Substitutions in an antibody Fv against actin-related protein 2/3 complex subunit 5A

The target is actin-related protein 2/3 complex subunit 5A from Mesangiospermae.

Target sequence: MAEFVEADNAEAIIARIETKSRKIESLLKQYKHVEALKTALEGSPPKTRDERCKSANWIVVHRALMAIKDIDGMLNALDVEYYDILMKYLYRGLSTGDRPTCDQCLKIHEKLTERAGLGCILRCLTDTINTV

Starting Fv: VH: DVQLQESGPSLVKPSQTLSLTCSVTGDSVSEKAWSWIRKFPGNRLEYMGFVGAGGGTSYNPSLKSRISITRDTSKNQYYLDLNSVTTEDTATYYCANGTLKYWGQGTLVTVSA VL: DIVLTQSPATLSVTPGNSVSLSCRASQSIIPLLHWYQQKSHESPRLLIKYASRSMSGIPSRFSGSGSGTDFTLSINSVETEDFGMYFCQQMLRHPYTFGGGTKLEIK

Predicted structure:
Amino acid sequence: MAEFVEADNAEAIIARIETKSRKIESLLKQYKHVEALKTALEGSPPKTRDERCKSANWIVVHRALMAIKDIDGMLNALDVEYYDILMKYLYRGLSTGDRPTCDQCLKIHEKLTERAGLGCILRCLTDTINTV
Amino acid sequence: DVQLQESGPSLVKPSQTLSLTCSVTGDSVSEKAWSWIRKFPGNRLEYMGFVGAGGGTSYNPSLKSRISITRDTSKNQYYLDLNSVTTEDTATYYCANGTLKYWGQGTLVTVSA
Amino acid sequence: DIVLTQSPATLSVTPGNSVSLSCRASQSIIPLLHWYQQKSHESPRLLIKYASRSMSGIPSRFSGSGSGTDFTLSINSVETEDFGMYFCQQMLRHPYTFGGGTKLEIK
């Protein structure tokens, strides 16, 4: 198994996620929903195996995902390399079983599948290193 | 409102390349994903692959280097090339959109000497 | 590859009766499963997306349920126009795969 080297300790990673979370809350209060999601996806997933960091980042991404009303506009605004990251978080959301979360994730999944860019190719493969 | 129509030869000899065209109306080939699926005798469906936004492709690993899916956005068409066919490639070939909601009518291609 | 096993392979039914078709996945596919109908000499028709969401124009007698590995397509009060093949399909990961189908036929 390949060795995974973490760049920072969990406390440093959580602090950066908390800073990102405050920026996202500010953007959501300004009704800048697409910008909030872009901010959530930047630097995601955190480069760690620590589940506290992954769960903290999921909470931040989830908040931004649930705020999206214009899915086509959001996908137009995201660079294609973020589609793979987005799809990973959609699968995490679908795995929660929470009905409002699943409903939103399925709406986004359908629109993303309709576009099926390069990011979707990577998501069809197992990625044991960059898990969300 | 989206319509897809397959065209191409109905008979191909073994070892040749099977080439099909899908003509799309009611939507643009350039900004979305477009798929090929085939149905073998005996009702087994196989997803072959797609060409997506930006021209990227994804292929079923069972077809590996034999398959190529390309597009011509100026004609609003996309294409299937399947190299080195055998009688096992005899099937009805369908084009469809990325979500497999809209399908062409299908074209039977027989591979026979 | 994710294997989808459909049962039964053939289902004979008298019009007016209700039936259930099974699709079982070799691993969890969450609700990323679609159901298709294909009648003789026609292309596949998407009936139910994401396990339970009916497509526009599909009669209300069709419904889908399930998540994870076990999925069911239900047809209440089967009509003569419903006879044909039914396929399930997963869209969790490449290669996307279809089940082997259930043939619904008149008894």

All structures here are computed models, and the binding outcomes drawn from them are predictions, not measurements.

The first candidate, heavy Gly52Leu in CDR-H2 (numbering runs sequentially along each chain), is predicted to weaken binding greatly. In the starting design, which remains the baseline, the glycine only grazes target Arg115 and Ala116. With leucine, the complex cannot be modeled reliably, possibly because there is no room for a bulky side chain.

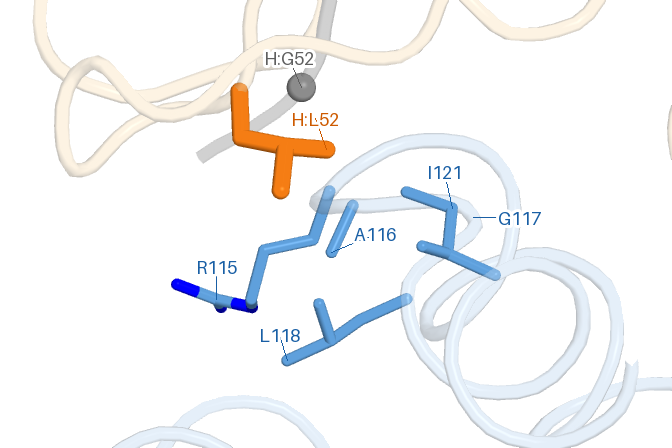
Heavy Gly52Leu is shown near target Arg115, Ala116 and Gly117, with the old residue in gray, the new one in orange and target residues in blue. In every panel, a dashed line is a polar contact in that particular model; the discussion ignores those that don't recur across predictions.

Light Ile30Leu, in CDR-L1, is a predicted gain and becomes the baseline. Isoleucine rests against target Leu94, whereas leucine also reaches Tyr91 and Ser95. Moving the branch point away from the backbone may improve the fit to this helix. The binder also shifts, bringing heavy Phe50 against target Gly119, so the benefit need not be purely local.

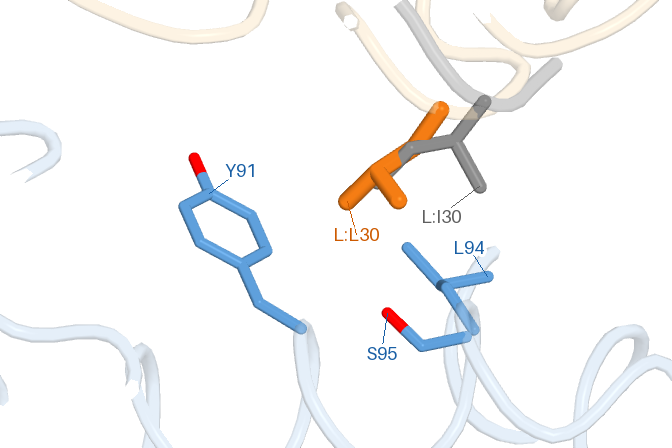
Light Ile30Leu is shown with target Tyr91, Leu94 and Ser95.

Light Lys49Gly, a framework substitution, scores below the baseline and is dropped. The lysine lies against target Glu110 and forms a salt bridge with it, while glycine keeps no lasting contact. The missing charge pair is the likely cost, a reminder that framework residues can belong to the interface.

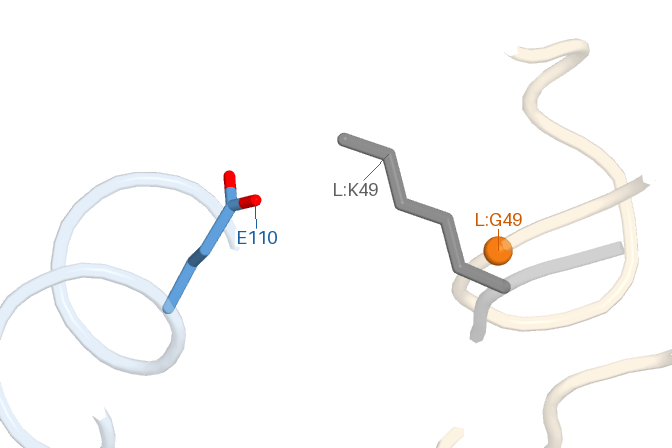
Light Lys49Gly is shown with target Glu110.

Light Met91Ala, in CDR-L3, is predicted to strengthen binding and is carried forward. Methionine only brushes target Tyr91, His109 and Thr113, whereas alanine hydrogen-bonds to His109 through its backbone. A smaller side chain may let the main chain approach. Elsewhere, heavy Ala53 gains packing against target Arg115 and heavy Thr99 against target Glu110, while light Arg53 loses touch with target Leu106.

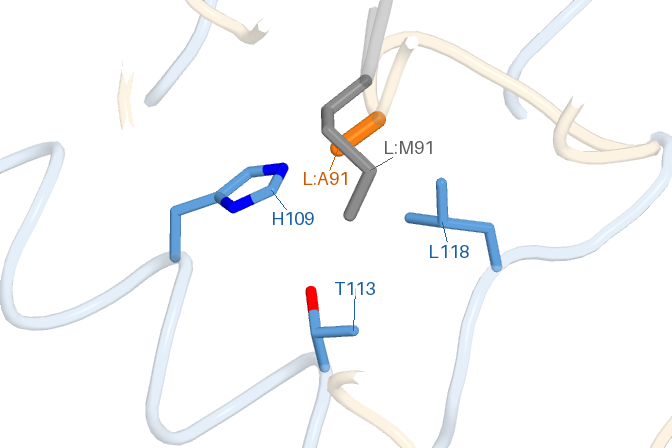
Light Met91Ala is shown with target His109, Thr113 and Leu118.

Heavy Ala33Tyr, in CDR-H1, brings a large predicted loss and is discarded. Alanine sits against target Ala116, and its backbone hydrogen-bonds to the backbones of Glu114 and Arg115. The tyrosine version has no dependable binding geometry. Main chains paired this closely probably leave too little space for an aromatic ring.

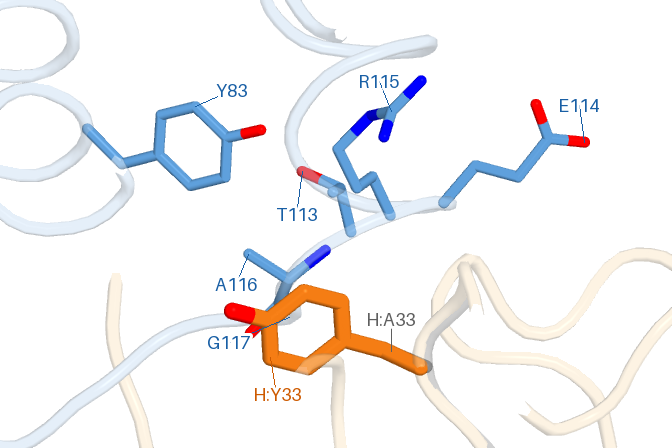
Heavy Ala33Tyr is laid onto the earlier design's pose, near target Glu114, Arg115 and Ala116.

Light Tyr50Trp, in CDR-L2, scores far below the baseline, which stays in place. Tyrosine contacts target Leu106, His109 and Glu110, with hydrogen bonds to His109 and the Glu110 backbone. Tryptophan retains only the packing against Leu106 and Glu110. Heavy Ala33 also loses its backbone bond to target Arg115, and light Lys49 its packing against target Glu110. The larger ring, lacking a hydroxyl, appears to disturb the surrounding fit as well as its own.

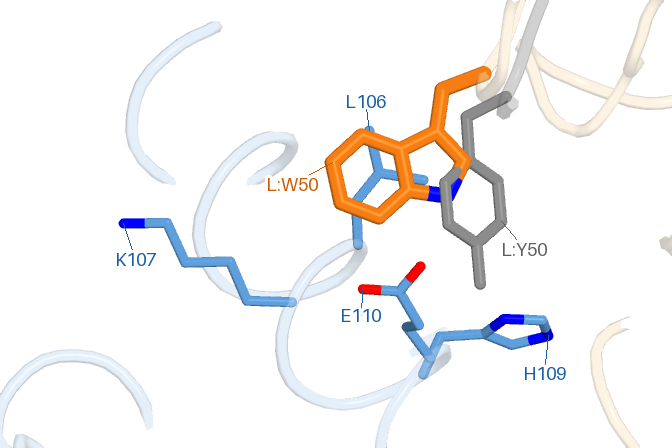
Light Tyr50Trp is shown with target Leu106, His109 and Glu110.

Light Leu32His, in CDR-L1, is predicted to be very damaging and is not kept. Leucine nestles among target Tyr91, Leu94 and His109, while histidine yields no trustworthy model of the complex. A flat, polar ring may be a poor replacement for an aliphatic side chain in this largely hydrophobic patch.

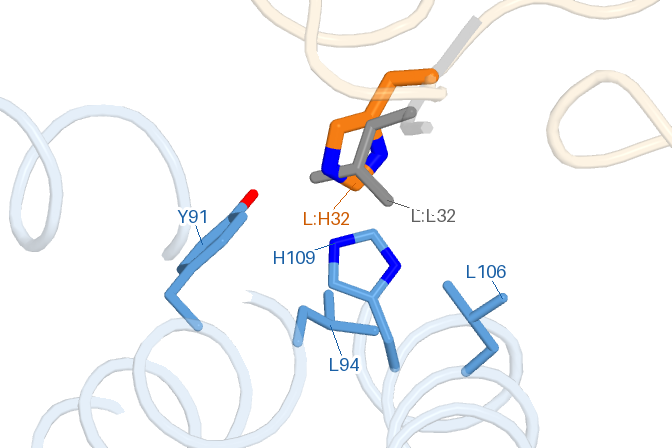
Light Leu32His is shown with target Tyr91, Leu94 and His109.

Light Leu92Tyr/His94Gln, in CDR-L3, is predicted to be advantageous, and both substitutions enter the baseline. Tyrosine preserves leucine's backbone hydrogen bond and packing with target Tyr91, and extends to Leu125. Glutamine exchanges histidine's packing against target Leu118 and Gly119 for a hydrogen bond to the Gly117 backbone. The added hydrophobic contact and the new polar bond could each help, but their contributions cannot be separated here.

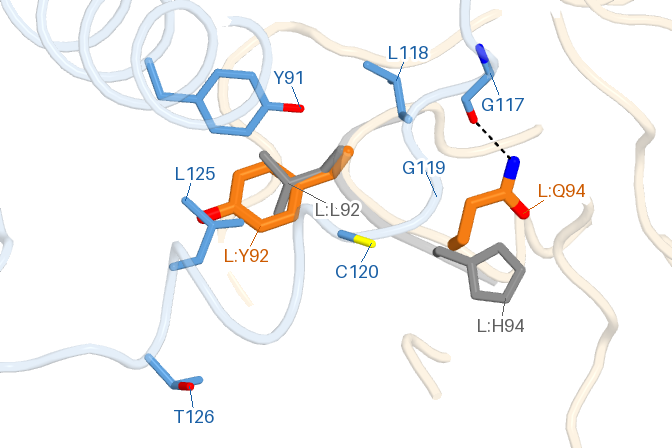
Light Leu92Tyr/His94Gln is shown with target Tyr91, Gly117, Leu118, Gly119 and Leu125.

Light Leu32Trp is predicted to weaken binding sharply, so leucine stays. In place of leucine's fit against target Tyr91, Leu94 and His109, tryptophan gives no convincing bound arrangement. Together with the histidine result, this suggests that size and shape matter here and that hydrophobicity alone is not enough.

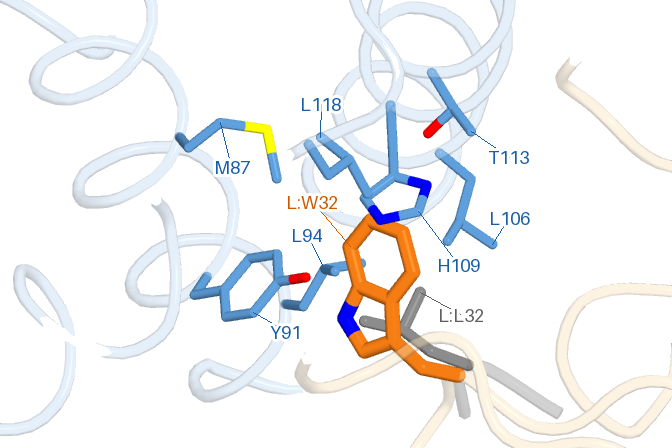
Light Leu32Trp is laid onto the earlier design's pose, near target Tyr91, Leu94 and His109.

Heavy Asn97Trp, in CDR-H3, is a predicted loss and is set aside. Asparagine has no persistent contact with the target, and tryptophan adds packing against target Glu114. However, the salt bridge from heavy Lys32 to that glutamate disappears, as do the contact of light Arg93 with target Leu122 and the bond from light Gln94 to target Gly117. The new contact seems to cost more than it brings.

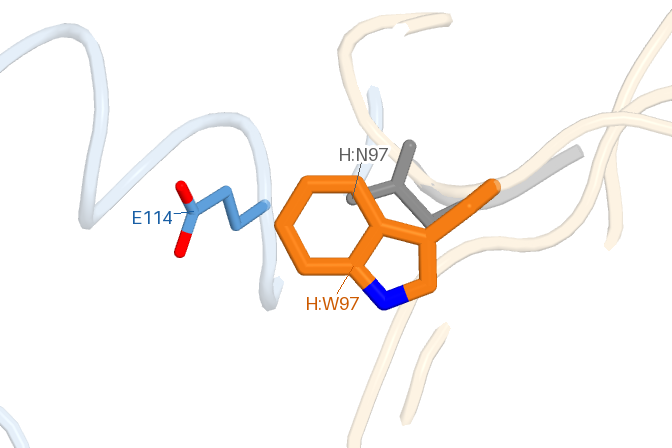
Heavy Asn97Trp is shown with target Glu114.

Light Tyr50Phe/Arg93Leu is predicted to be harmful, and neither substitution is retained. Phenylalanine still meets target Leu106 and Glu110 but gives up the His109 packing and tyrosine's hydrogen bonds. In CDR-L3, leucine touches target Leu125 where arginine touches Leu122, and neighboring light Gln94 loses its bond to target Gly117. The absent hydroxyl is a plausible cause, though this pair does not isolate it.

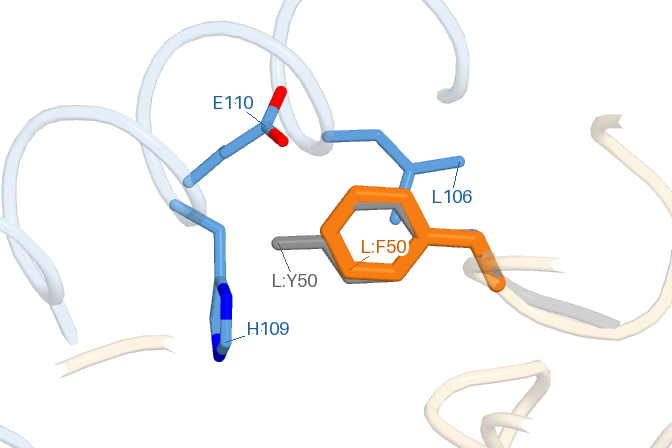
Light Tyr50Phe is shown with target Leu106, His109 and Glu110.

Light Leu30Ile/Gln94Ser scores below the baseline and is dropped. Returning to isoleucine keeps target Tyr91 and Leu94 in reach but forfeits Ser95. The short serine lies against target Leu118 instead of bonding to the Gly117 backbone, and light Arg93 parts from target Leu122. The earlier advantage of leucine over isoleucine suggests that the reversion contributes, while serine's share is unknown.

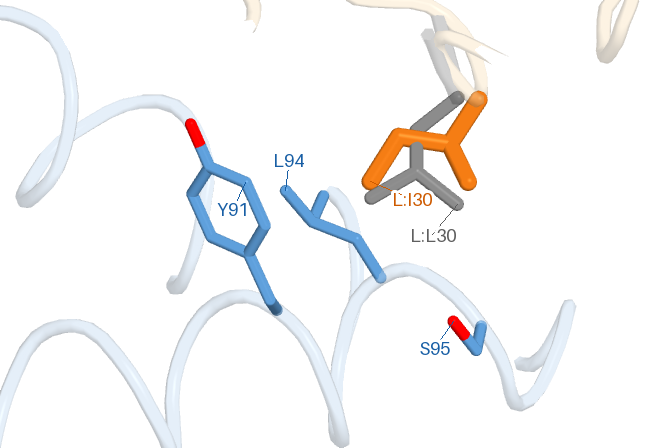
Light Leu30Ile is shown with target Tyr91, Leu94 and Ser95.

Heavy Thr99Ser, in CDR-H3, is predicted to be tolerated, scoring about level with the baseline, which keeps threonine. Threonine leans on target Thr113 and Glu114. Serine contacts only Glu114 but adds a hydrogen bond to it, while heavy Lys32 loses its packing and salt bridge there. These changes may roughly cancel.

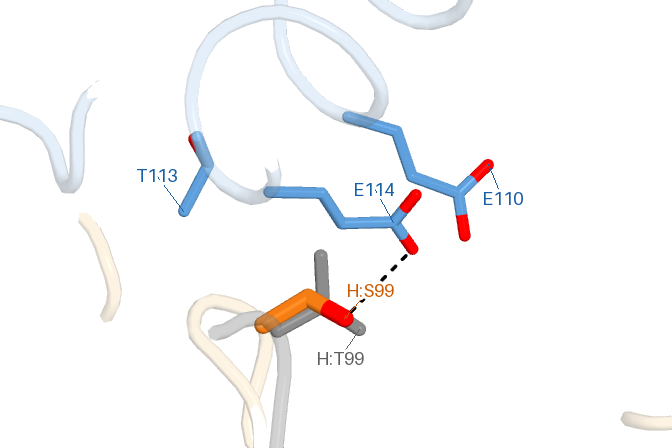
Heavy Thr99Ser is shown with target Glu110, Thr113 and Glu114.

Light Tyr50Leu produces a large predicted loss and is discarded. Leucine offers neither the ring that tyrosine lays against target Leu106, His109 and Glu110 nor a side-chain hydrogen bond, and the binder's placement becomes uncertain. Every replacement tried here is consistent with a need for both tyrosine's shape and its hydroxyl.

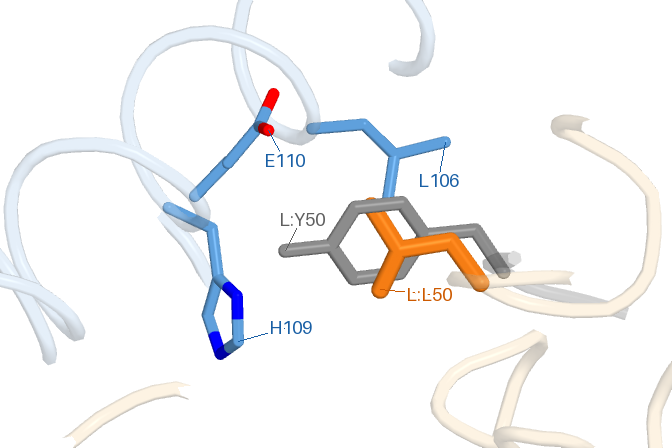
Light Tyr50Leu is shown with target Leu106, His109 and Glu110.

Light Arg93Ser is predicted to be harmless but no real gain, so arginine remains. Arginine rests on target Leu122, while serine merely skims Leu118, Ile121 and Leu125. The Leu122 contact therefore looks dispensable. That points toward phenylalanine as the liability in light Tyr50Phe/Arg93Leu, although leucine could carry a cost that serine does not.

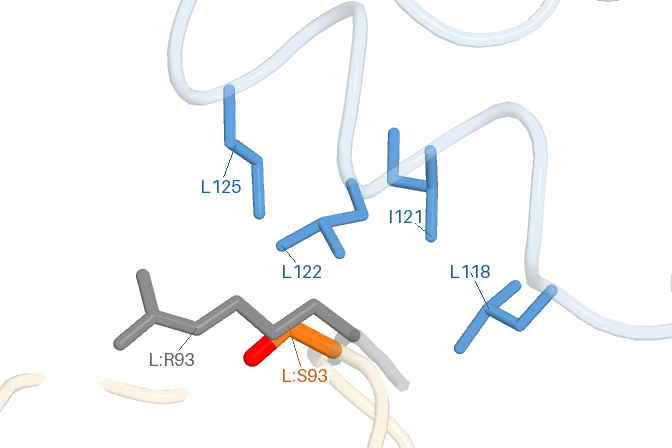
Light Arg93Ser is shown with target Leu118, Ile121, Leu122 and Leu125.

The best design overall carries light Ile30Leu/Met91Ala/Leu92Tyr/His94Gln with an unchanged heavy chain. It scores far above the starting Fv, and its interface is modeled with confidence.

Final Fv: VH: DVQLQESGPSLVKPSQTLSLTCSVTGDSVSEKAWSWIRKFPGNRLEYMGFVGAGGGTSYNPSLKSRISITRDTSKNQYYLDLNSVTTEDTATYYCANGTLKYWGQGTLVTVSA VL: DIVLTQSPATLSVTPGNSVSLSCRASQSILPLLHWYQQKSHESPRLLIKYASRSMSGIPSRFSGSGSGTDFTLSINSVETEDFGMYFCQQAYRQPYTFGGGTKLEIK

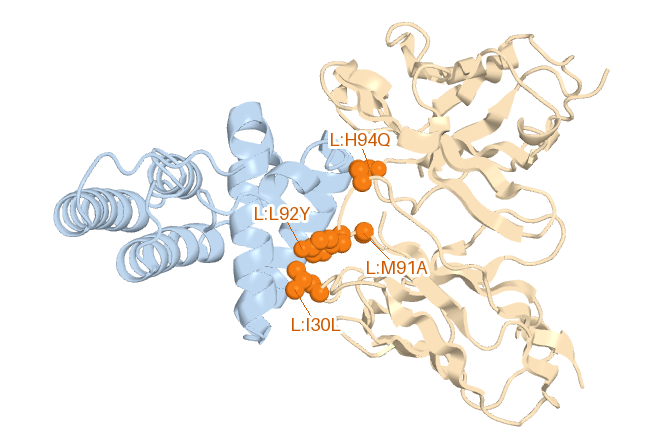
The whole final complex is shown with the target in pale blue, the binder in pale orange and the side chains that differ from the start as orange spheres.

Against this target, the predictions favor a light chain that fits closely over the helical surface around target Tyr91, Leu94 and His109. That means leucines at light positions 30 and 32, and tyrosine at light 50 to combine packing with hydrogen bonds to target His109 and Glu110. In CDR-L3 they favor a small alanine at 91, along with tyrosine at 92 and glutamine at 94, supported as a pair, which reach target Leu125 and the Gly117 backbone.

The favored design also meets the target's acidic residues with positive charges: light Lys49 with Glu110, heavy Lys32 with Glu114 and light Arg53 with Asp103, although only Lys49 is tested directly. Small residues are preferred at heavy 33 and 52, where the heavy chain runs close to target Glu114 through Ala116. Serine is tolerated at heavy 99 or light 93, without predicted benefit.

The predictions argue against bulk at heavy 33 or 52, histidine or tryptophan at light 32, replacing light Tyr50, and stripping the side chain from light Lys49. They also disfavor adding a contact, as tryptophan does at heavy 97, at the expense of existing salt bridges and hydrogen bonds.